# Side-chain replacements in a nanobody designed against a GYD domain protein

The starting design was a nanobody (VHH) of 122 residues, modelled against a largely helical face of a GYD domain-containing protein from Rhodobacterales. All structures and binding effects described here came from computation rather than measurement.

Target sequence: MTLQLLCSFTATDDGWQAAYDQSAETRAQAGLTQLQLWRAADEPGTVWALYGVNDRAKAQGWLDGAAQLSGGRVASASFLTTL

Starting nanobody sequence: QVQLQESGGGLVQAGGSLRLSCAASGTTSNIRYMGWYRQAPGKERELVAGIASNGFINYADSVKGRFTISRDNAKNTVYLQMNSLKPEDTAVYYCAVARKVDERTVRYDPYWGQGTQVTVSS

Residues are numbered sequentially along each chain, not by an antibody scheme. The nanobody's CDR2 loop lay across target Gln29, Ala30, Ala57, Lys58 and Gly61, while CDR1 met Asp64, Gly65 and Leu69. CDR3 reached target Asp64, Gln68, Leu69 and the stretch from Val74 to Ala77, and framework residues touched Glu25, Thr26 and Leu69. Each variant was compared with the parent sequence, the best design at that point.

## Valine 106 to glutamine

When valine 106 to glutamine was tried, predicted binding rose. In CDR3, the valine had formed a backbone hydrogen bond with target Gln68 and packed against Val74 through Ala77. Glutamine retained only the packing on Ala75, Ser76 and Ala77, so the contacts did not explain the gain. This variant became the parent sequence.

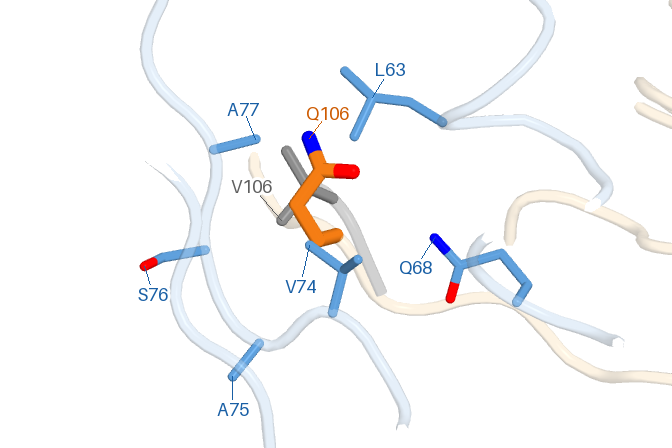
Valine 106 to glutamine near target Gln68 and Val74 to Ala77, with the old side chain gray, the new one orange and target residues blue. The close-ups each come from a single predicted structure, whose polar contacts are dashed; the text follows the consensus of the predictions, so the two can differ.

## Arginine 32 to lysine

Computed affinity following arginine 32 to lysine was essentially unchanged. Both long, positively charged side chains rested against target Asp64 from CDR1, suggesting that arginine's guanidinium group offered no special advantage. Arg32 was retained.

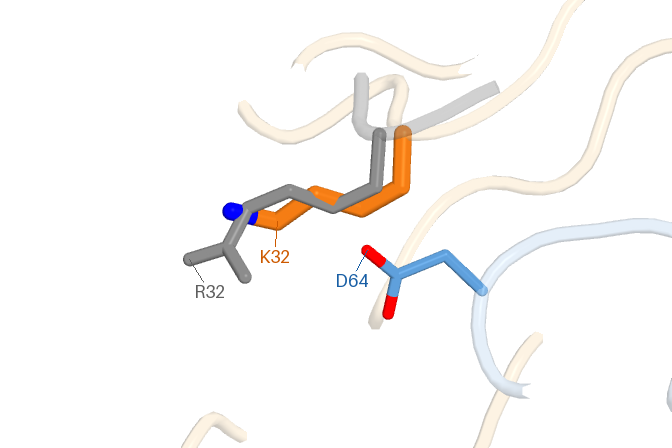
Arginine 32 to lysine beside target Asp64.

## Phenylalanine 56 to tyrosine and alanine 98 to valine

Together, phenylalanine 56 to tyrosine and alanine 98 to valine made the nanobody bind better in the model. In CDR2, Phe56 had packed on target Gln29, Ala30, Lys58 and Gly61. Tyrosine kept the packing on the last three and hydrogen-bonded to the backbone of Gln29 and Ala30, presumably through its hydroxyl. In CDR3, Ala98 had touched only target Leu69, whereas the larger valine also reached Gly65 and Gln68.

Elsewhere, nanobody Glu44 met target Gln22 and nanobody Asp61 bonded to Gln29, while Tyr33 lost target Asp64 and Tyr37 lost a hydrogen bond to Ser70. Neither replacement could be credited alone, and both were carried forward.

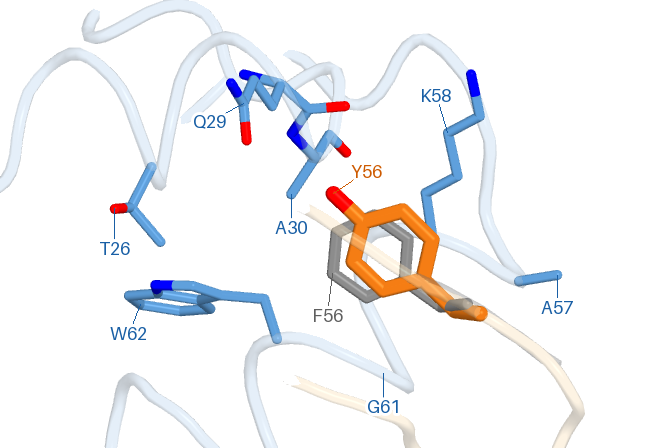
Phenylalanine 56 to tyrosine among target Gln29, Ala30, Lys58 and Gly61.

## Threonine 28 to isoleucine and valine 98 to alanine

With threonine 28 to isoleucine and valine 98 to alanine, the nanobody ended up a weaker predicted binder. Position 28, in CDR1, made no lasting target contact in either form. Ala98 kept target Leu69 but gave up Gly65 and Gln68, although nanobody Tyr33 and Tyr37 recovered their lost contacts. The smaller side chain at 98 was the likelier cause, but the pairing left this uncertain. Neither replacement was kept.

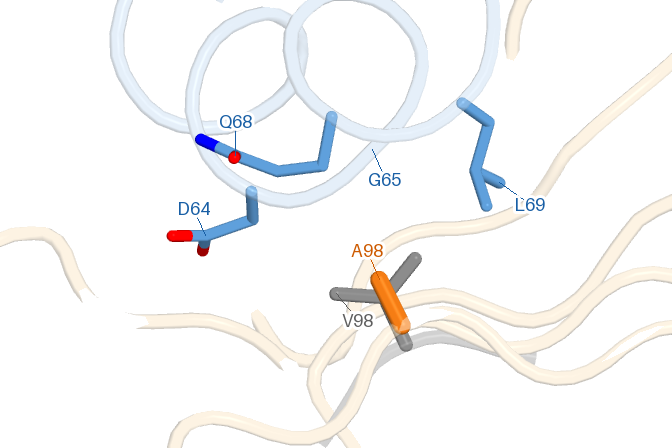
Valine 98 to alanine facing target Asp64, Gly65, Gln68 and Leu69.

## Tyrosine 59 to phenylalanine

Modelled target engagement after tyrosine 59 to phenylalanine was comparable to that of the parent sequence. This CDR2 residue hydrogen-bonded to target Gln29 through its own backbone in both forms, which probably made the side-chain hydroxyl dispensable. Tyr59 stayed.

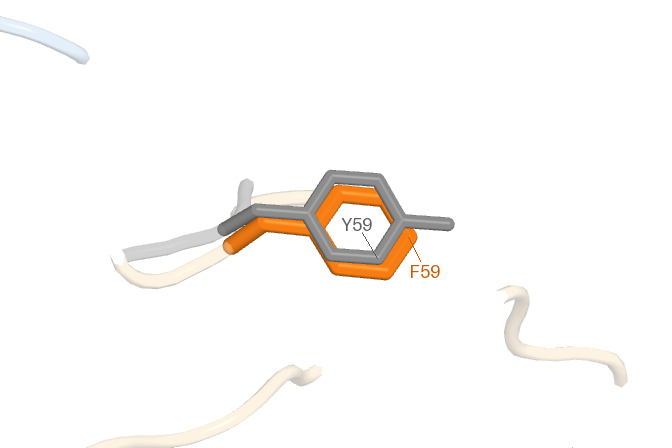
Tyrosine 59 to phenylalanine, with no target residue close enough to be drawn.

## Tyrosine 33 to phenylalanine

Tyrosine 33 to phenylalanine raised predicted binding. Either CDR1 ring packed on target Gly65 and Leu69. Nanobody Trp112 gained a contact with target Ser70, and Gln106 lost one with Ala77. The tyrosine hydroxyl had shown no hydrogen bond to the target, so its removal may have avoided the cost of burying an unpaired polar group. This variant became the parent sequence.

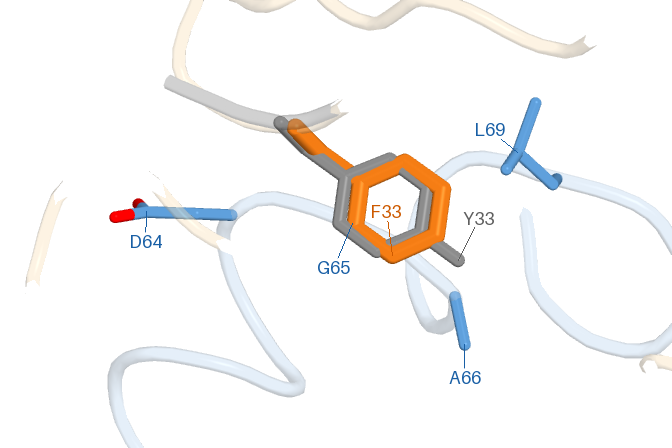
Tyrosine 33 to phenylalanine beside target Gly65 and Leu69.

## Valine 98 to histidine

Computed affinity following valine 98 to histidine turned out far lower. In this parent sequence, the valine packed on target Asp64, Gly65, Gln68 and Leu69. Histidine hydrogen-bonded to the Asp64 backbone and kept Gly65 and Gln68, but lost Leu69.

Nanobody Phe33 also traded Leu69 for Asp64, and framework Glu44 and Leu47 came away from target Gln22 and Thr26. The bulky, polar ring appeared to unsettle the wider interface, despite new contacts from nanobody Asn58 and Gln106. It was rejected.

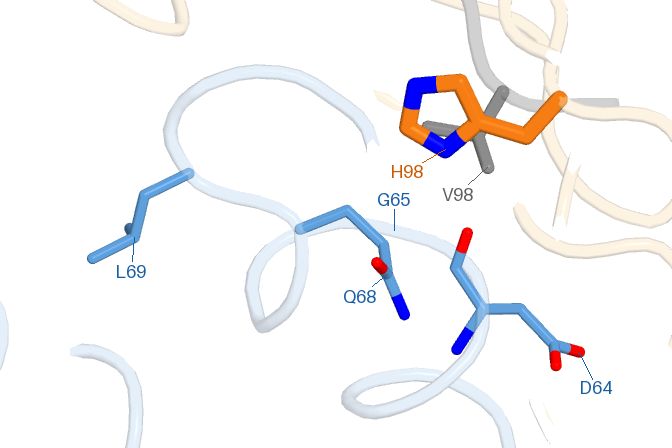
Valine 98 to histidine facing target Asp64, Gly65, Gln68 and Leu69.

## Valine 98 to isoleucine

Valine 98 to isoleucine made the nanobody bind worse in the model. Isoleucine still packed on target Gly65, Gln68 and Leu69, though not on Asp64. Nanobody Phe33 and Ala96 both lost Leu69 and Trp112 lost Ser70, while Gln106 gained Ser76 and Ala77. A single extra carbon may have been enough to push neighbouring residues off the target leucine. Val98 was retained.

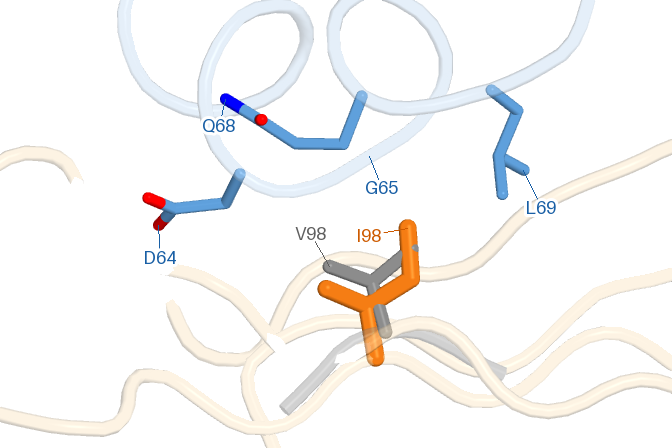
Valine 98 to isoleucine against target Asp64, Gly65, Gln68 and Leu69.

## Asparagine 54 to threonine

With asparagine 54 to threonine, the nanobody was a weaker predicted binder. The CDR2 asparagine had hydrogen-bonded to the backbone of target Ala57, whereas threonine made no persistent contact. Its hydroxyl, held closer to the main chain than the asparagine amide, probably could not span the gap. Asn54 stayed.

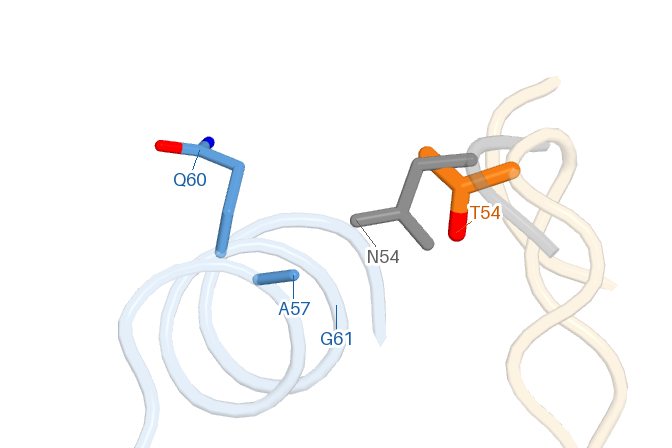
Asparagine 54 to threonine near target Ala57, Gln60 and Gly61.

## Valine 98 to serine

Modelled engagement after valine 98 to serine was reduced. Serine exchanged all the valine's packing for a hydrogen bond to the backbone of target Asp64. Nanobody Trp112 lost target Ser70, while Asn58 gained Gln29 and Gln106 gained Ala77. As with histidine, a polar bond seemed a poor substitute for a close nonpolar fit, and the variant was set aside.

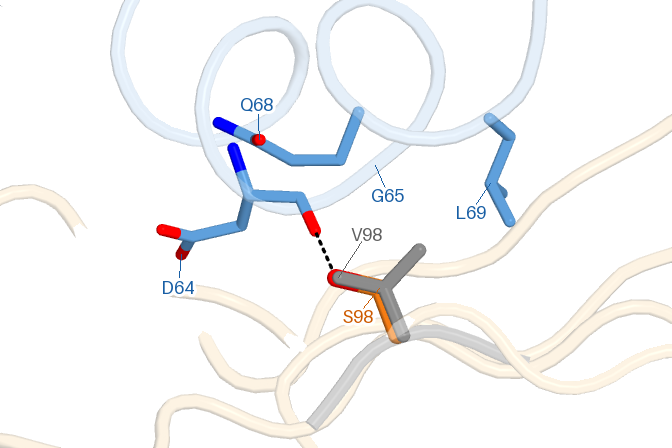
Valine 98 to serine beside target Asp64, Gly65, Gln68 and Leu69.

## Tyrosine 56 to methionine

When tyrosine 56 to methionine was tried, predicted binding dropped. Methionine packed only on target Lys58, losing the contacts with Ala30 and Gly61 and the backbone hydrogen bonds to Gln29 and Ala30. Nanobody Asn58 formed a bond to Gln29, but this apparently did not compensate for a flexible chain lacking both ring and hydroxyl. Tyr56 was retained.

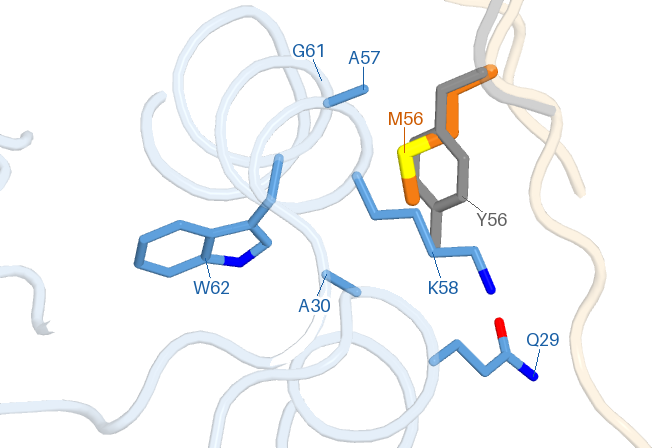
Tyrosine 56 to methionine among target Gln29, Ala30, Lys58 and Gly61.

## Tyrosine 56 to isoleucine

Computed affinity following tyrosine 56 to isoleucine was lower. Isoleucine touched target Ala57 and Lys58 but no longer engaged Gln29, Ala30 or Gly61, and nanobody Trp112 lost Ser70. The shorter, branched side chain seemed unable to bridge the two helical segments as tyrosine had. The parent sequence stood.

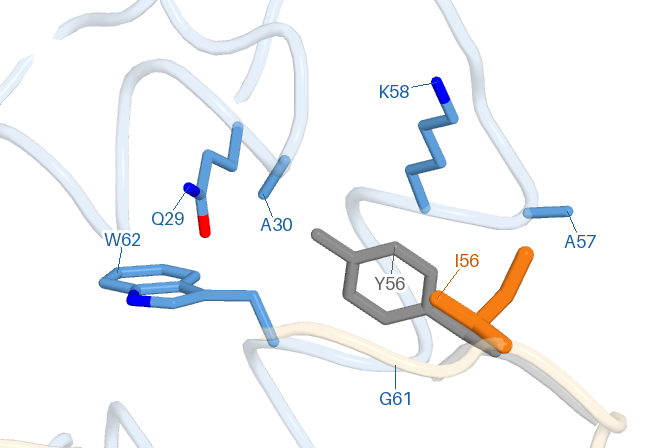
Tyrosine 56 to isoleucine near target Gln29, Ala30, Ala57, Lys58 and Gly61.

## Phenylalanine 33 to leucine

Phenylalanine 33 to leucine made the nanobody bind far worse in the model. Phenylalanine had rested on target Gly65 and Leu69, but the leucine variant could not be placed reliably on the target, so its contacts were unknown. Glycine leaves the helix backbone exposed, and a flat ring plausibly covered that surface better than a branched chain could. Phe33 stayed.

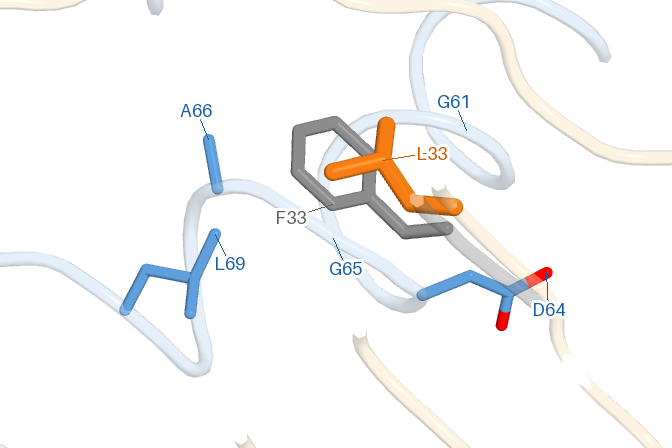
Phenylalanine 33 to leucine shown with target Gly61, Asp64, Gly65 and Leu69.

## Alanine 52 to serine

With alanine 52 to serine, the nanobody was predicted to bind much like the parent sequence. Both small CDR2 residues packed on target Gly61, and serine added a hydrogen bond to its backbone. That bond may only have repaid the cost of stripping water from the hydroxyl. Ala52 was kept.

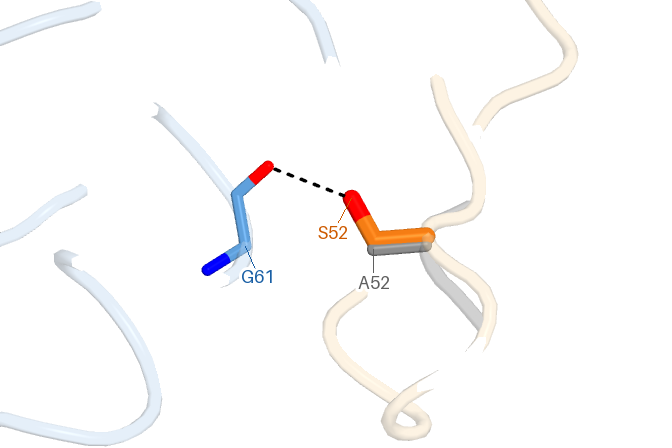
Alanine 52 to serine against target Gly61.

## Asparagine 54 to serine and alanine 96 to glycine

Modelled engagement after asparagine 54 to serine and alanine 96 to glycine was greatly reduced. Like threonine, serine lost the bond to target Ala57. In CDR3, Ala96 had packed on target Leu69, which glycine, lacking the methyl group, only grazed. Nanobody Ala52 also lost target Gly61, and Tyr56 lost both its bond and its packing with Ala30. Separate parts of the interface thus appeared to loosen, though the share of each replacement was unknown. Both were discarded.

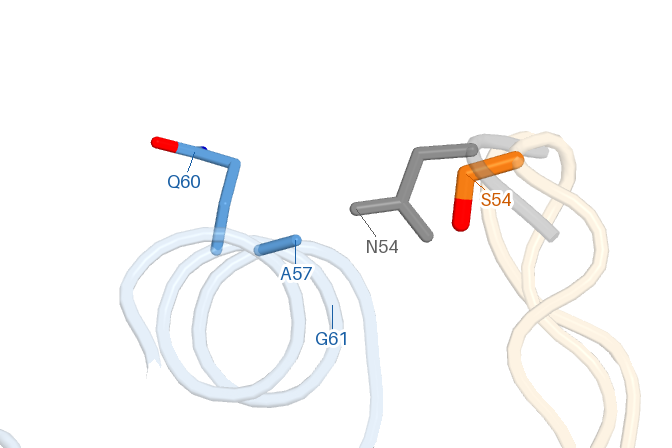
Asparagine 54 to serine near target Ala57, Gln60 and Gly61.

## Valine 98 to alanine

Valine 98 to alanine, tried alone, lowered predicted binding sharply. The valine's packing on target Asp64, Gly65, Gln68 and Leu69 dwindled to faint contact with Asp64 and Gln68. Nanobody Trp112 lost target Ser70, while Gln106 gained Ser76 and Ala77. Alanine probably left the site underfilled. This isolated the value of Val98, at least alongside Phe33, and the valine was retained.

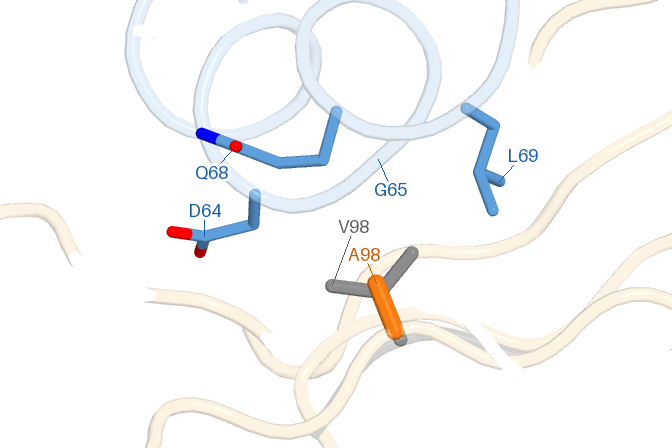
Valine 98 to alanine near target Asp64, Gly65, Gln68 and Leu69.

## Serine 53 to lysine and tyrosine 56 to histidine

Computed affinity following serine 53 to lysine and tyrosine 56 to histidine was lower. In CDR2, Ser53 had just brushed target Asp64, and lysine found no stable partner. His56 kept target Lys58 and Gly61 but lost Gln29 and Ala30, as might be expected of a shorter ring without the hydroxyl.

Nanobody Arg32 gained a salt bridge with target Asp64 and Asn58 engaged Gln29, while Glu44 lost Gln22. The result agreed with the other losses of Tyr56, although the lysine may have contributed. Neither replacement was kept.

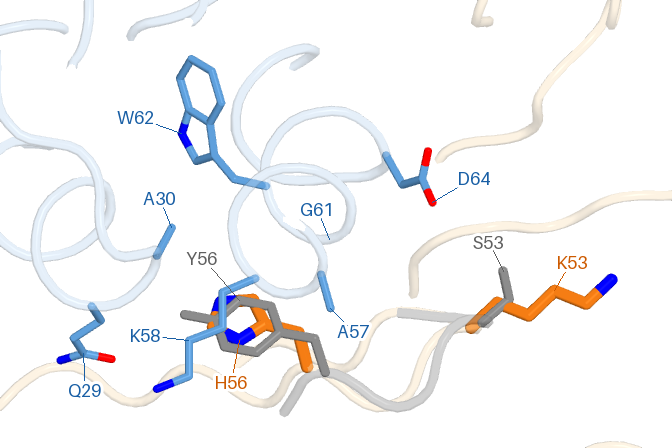
Tyrosine 56 to histidine and serine 53 to lysine near target Gln29, Ala30, Lys58, Gly61 and Asp64.

## The final design

The best design combined tyrosine 33 to phenylalanine, phenylalanine 56 to tyrosine, alanine 98 to valine and valine 106 to glutamine. It was predicted to bind far better than the starting design, with a confidently modelled interface.

Final nanobody sequence: QVQLQESGGGLVQAGGSLRLSCAASGTTSNIRFMGWYRQAPGKERELVAGIASNGYINYADSVKGRFTISRDNAKNTVYLQMNSLKPEDTAVYYCAVVRKVDERTQRYDPYWGQGTQVTVSS

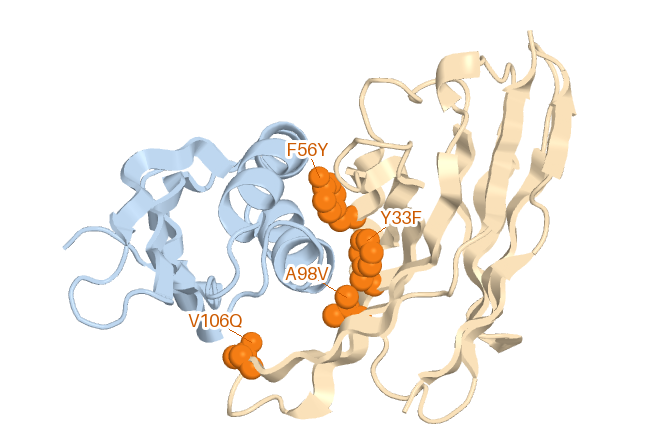
The final complex, with the target pale blue, the nanobody pale orange and the side chains that differ from the start as orange spheres.

## What the target wanted from a binder

The predictions favored close nonpolar packing around target Gly65 and Leu69. This meant an aromatic ring without a hydroxyl at nanobody position 33 and valine at 98, where smaller, larger and polar residues all fared worse. Nanobody Tyr37, Ala96 and Trp112 completed the cluster around Leu69, and Tyr108 bonded to target Asp64, though none was varied alone.

In CDR2, the predictions favored side chains able to reach the target backbone: asparagine at 54 for Ala57, and tyrosine at 56 for Gln29 and Ala30, with its ring over Lys58 and Gly61. Nanobody positions 32, 52 and 59 tolerated the conservative replacements tried. Glutamine was preferred to valine at 106 for reasons that remained unclear, and it held no steady contact in the final model.

The changes to avoid, by these predictions, were removing the ring at 33, shortening the side chain at 54, giving up the tyrosine at 56, and trading the fit of Val98 for a hydrogen bond.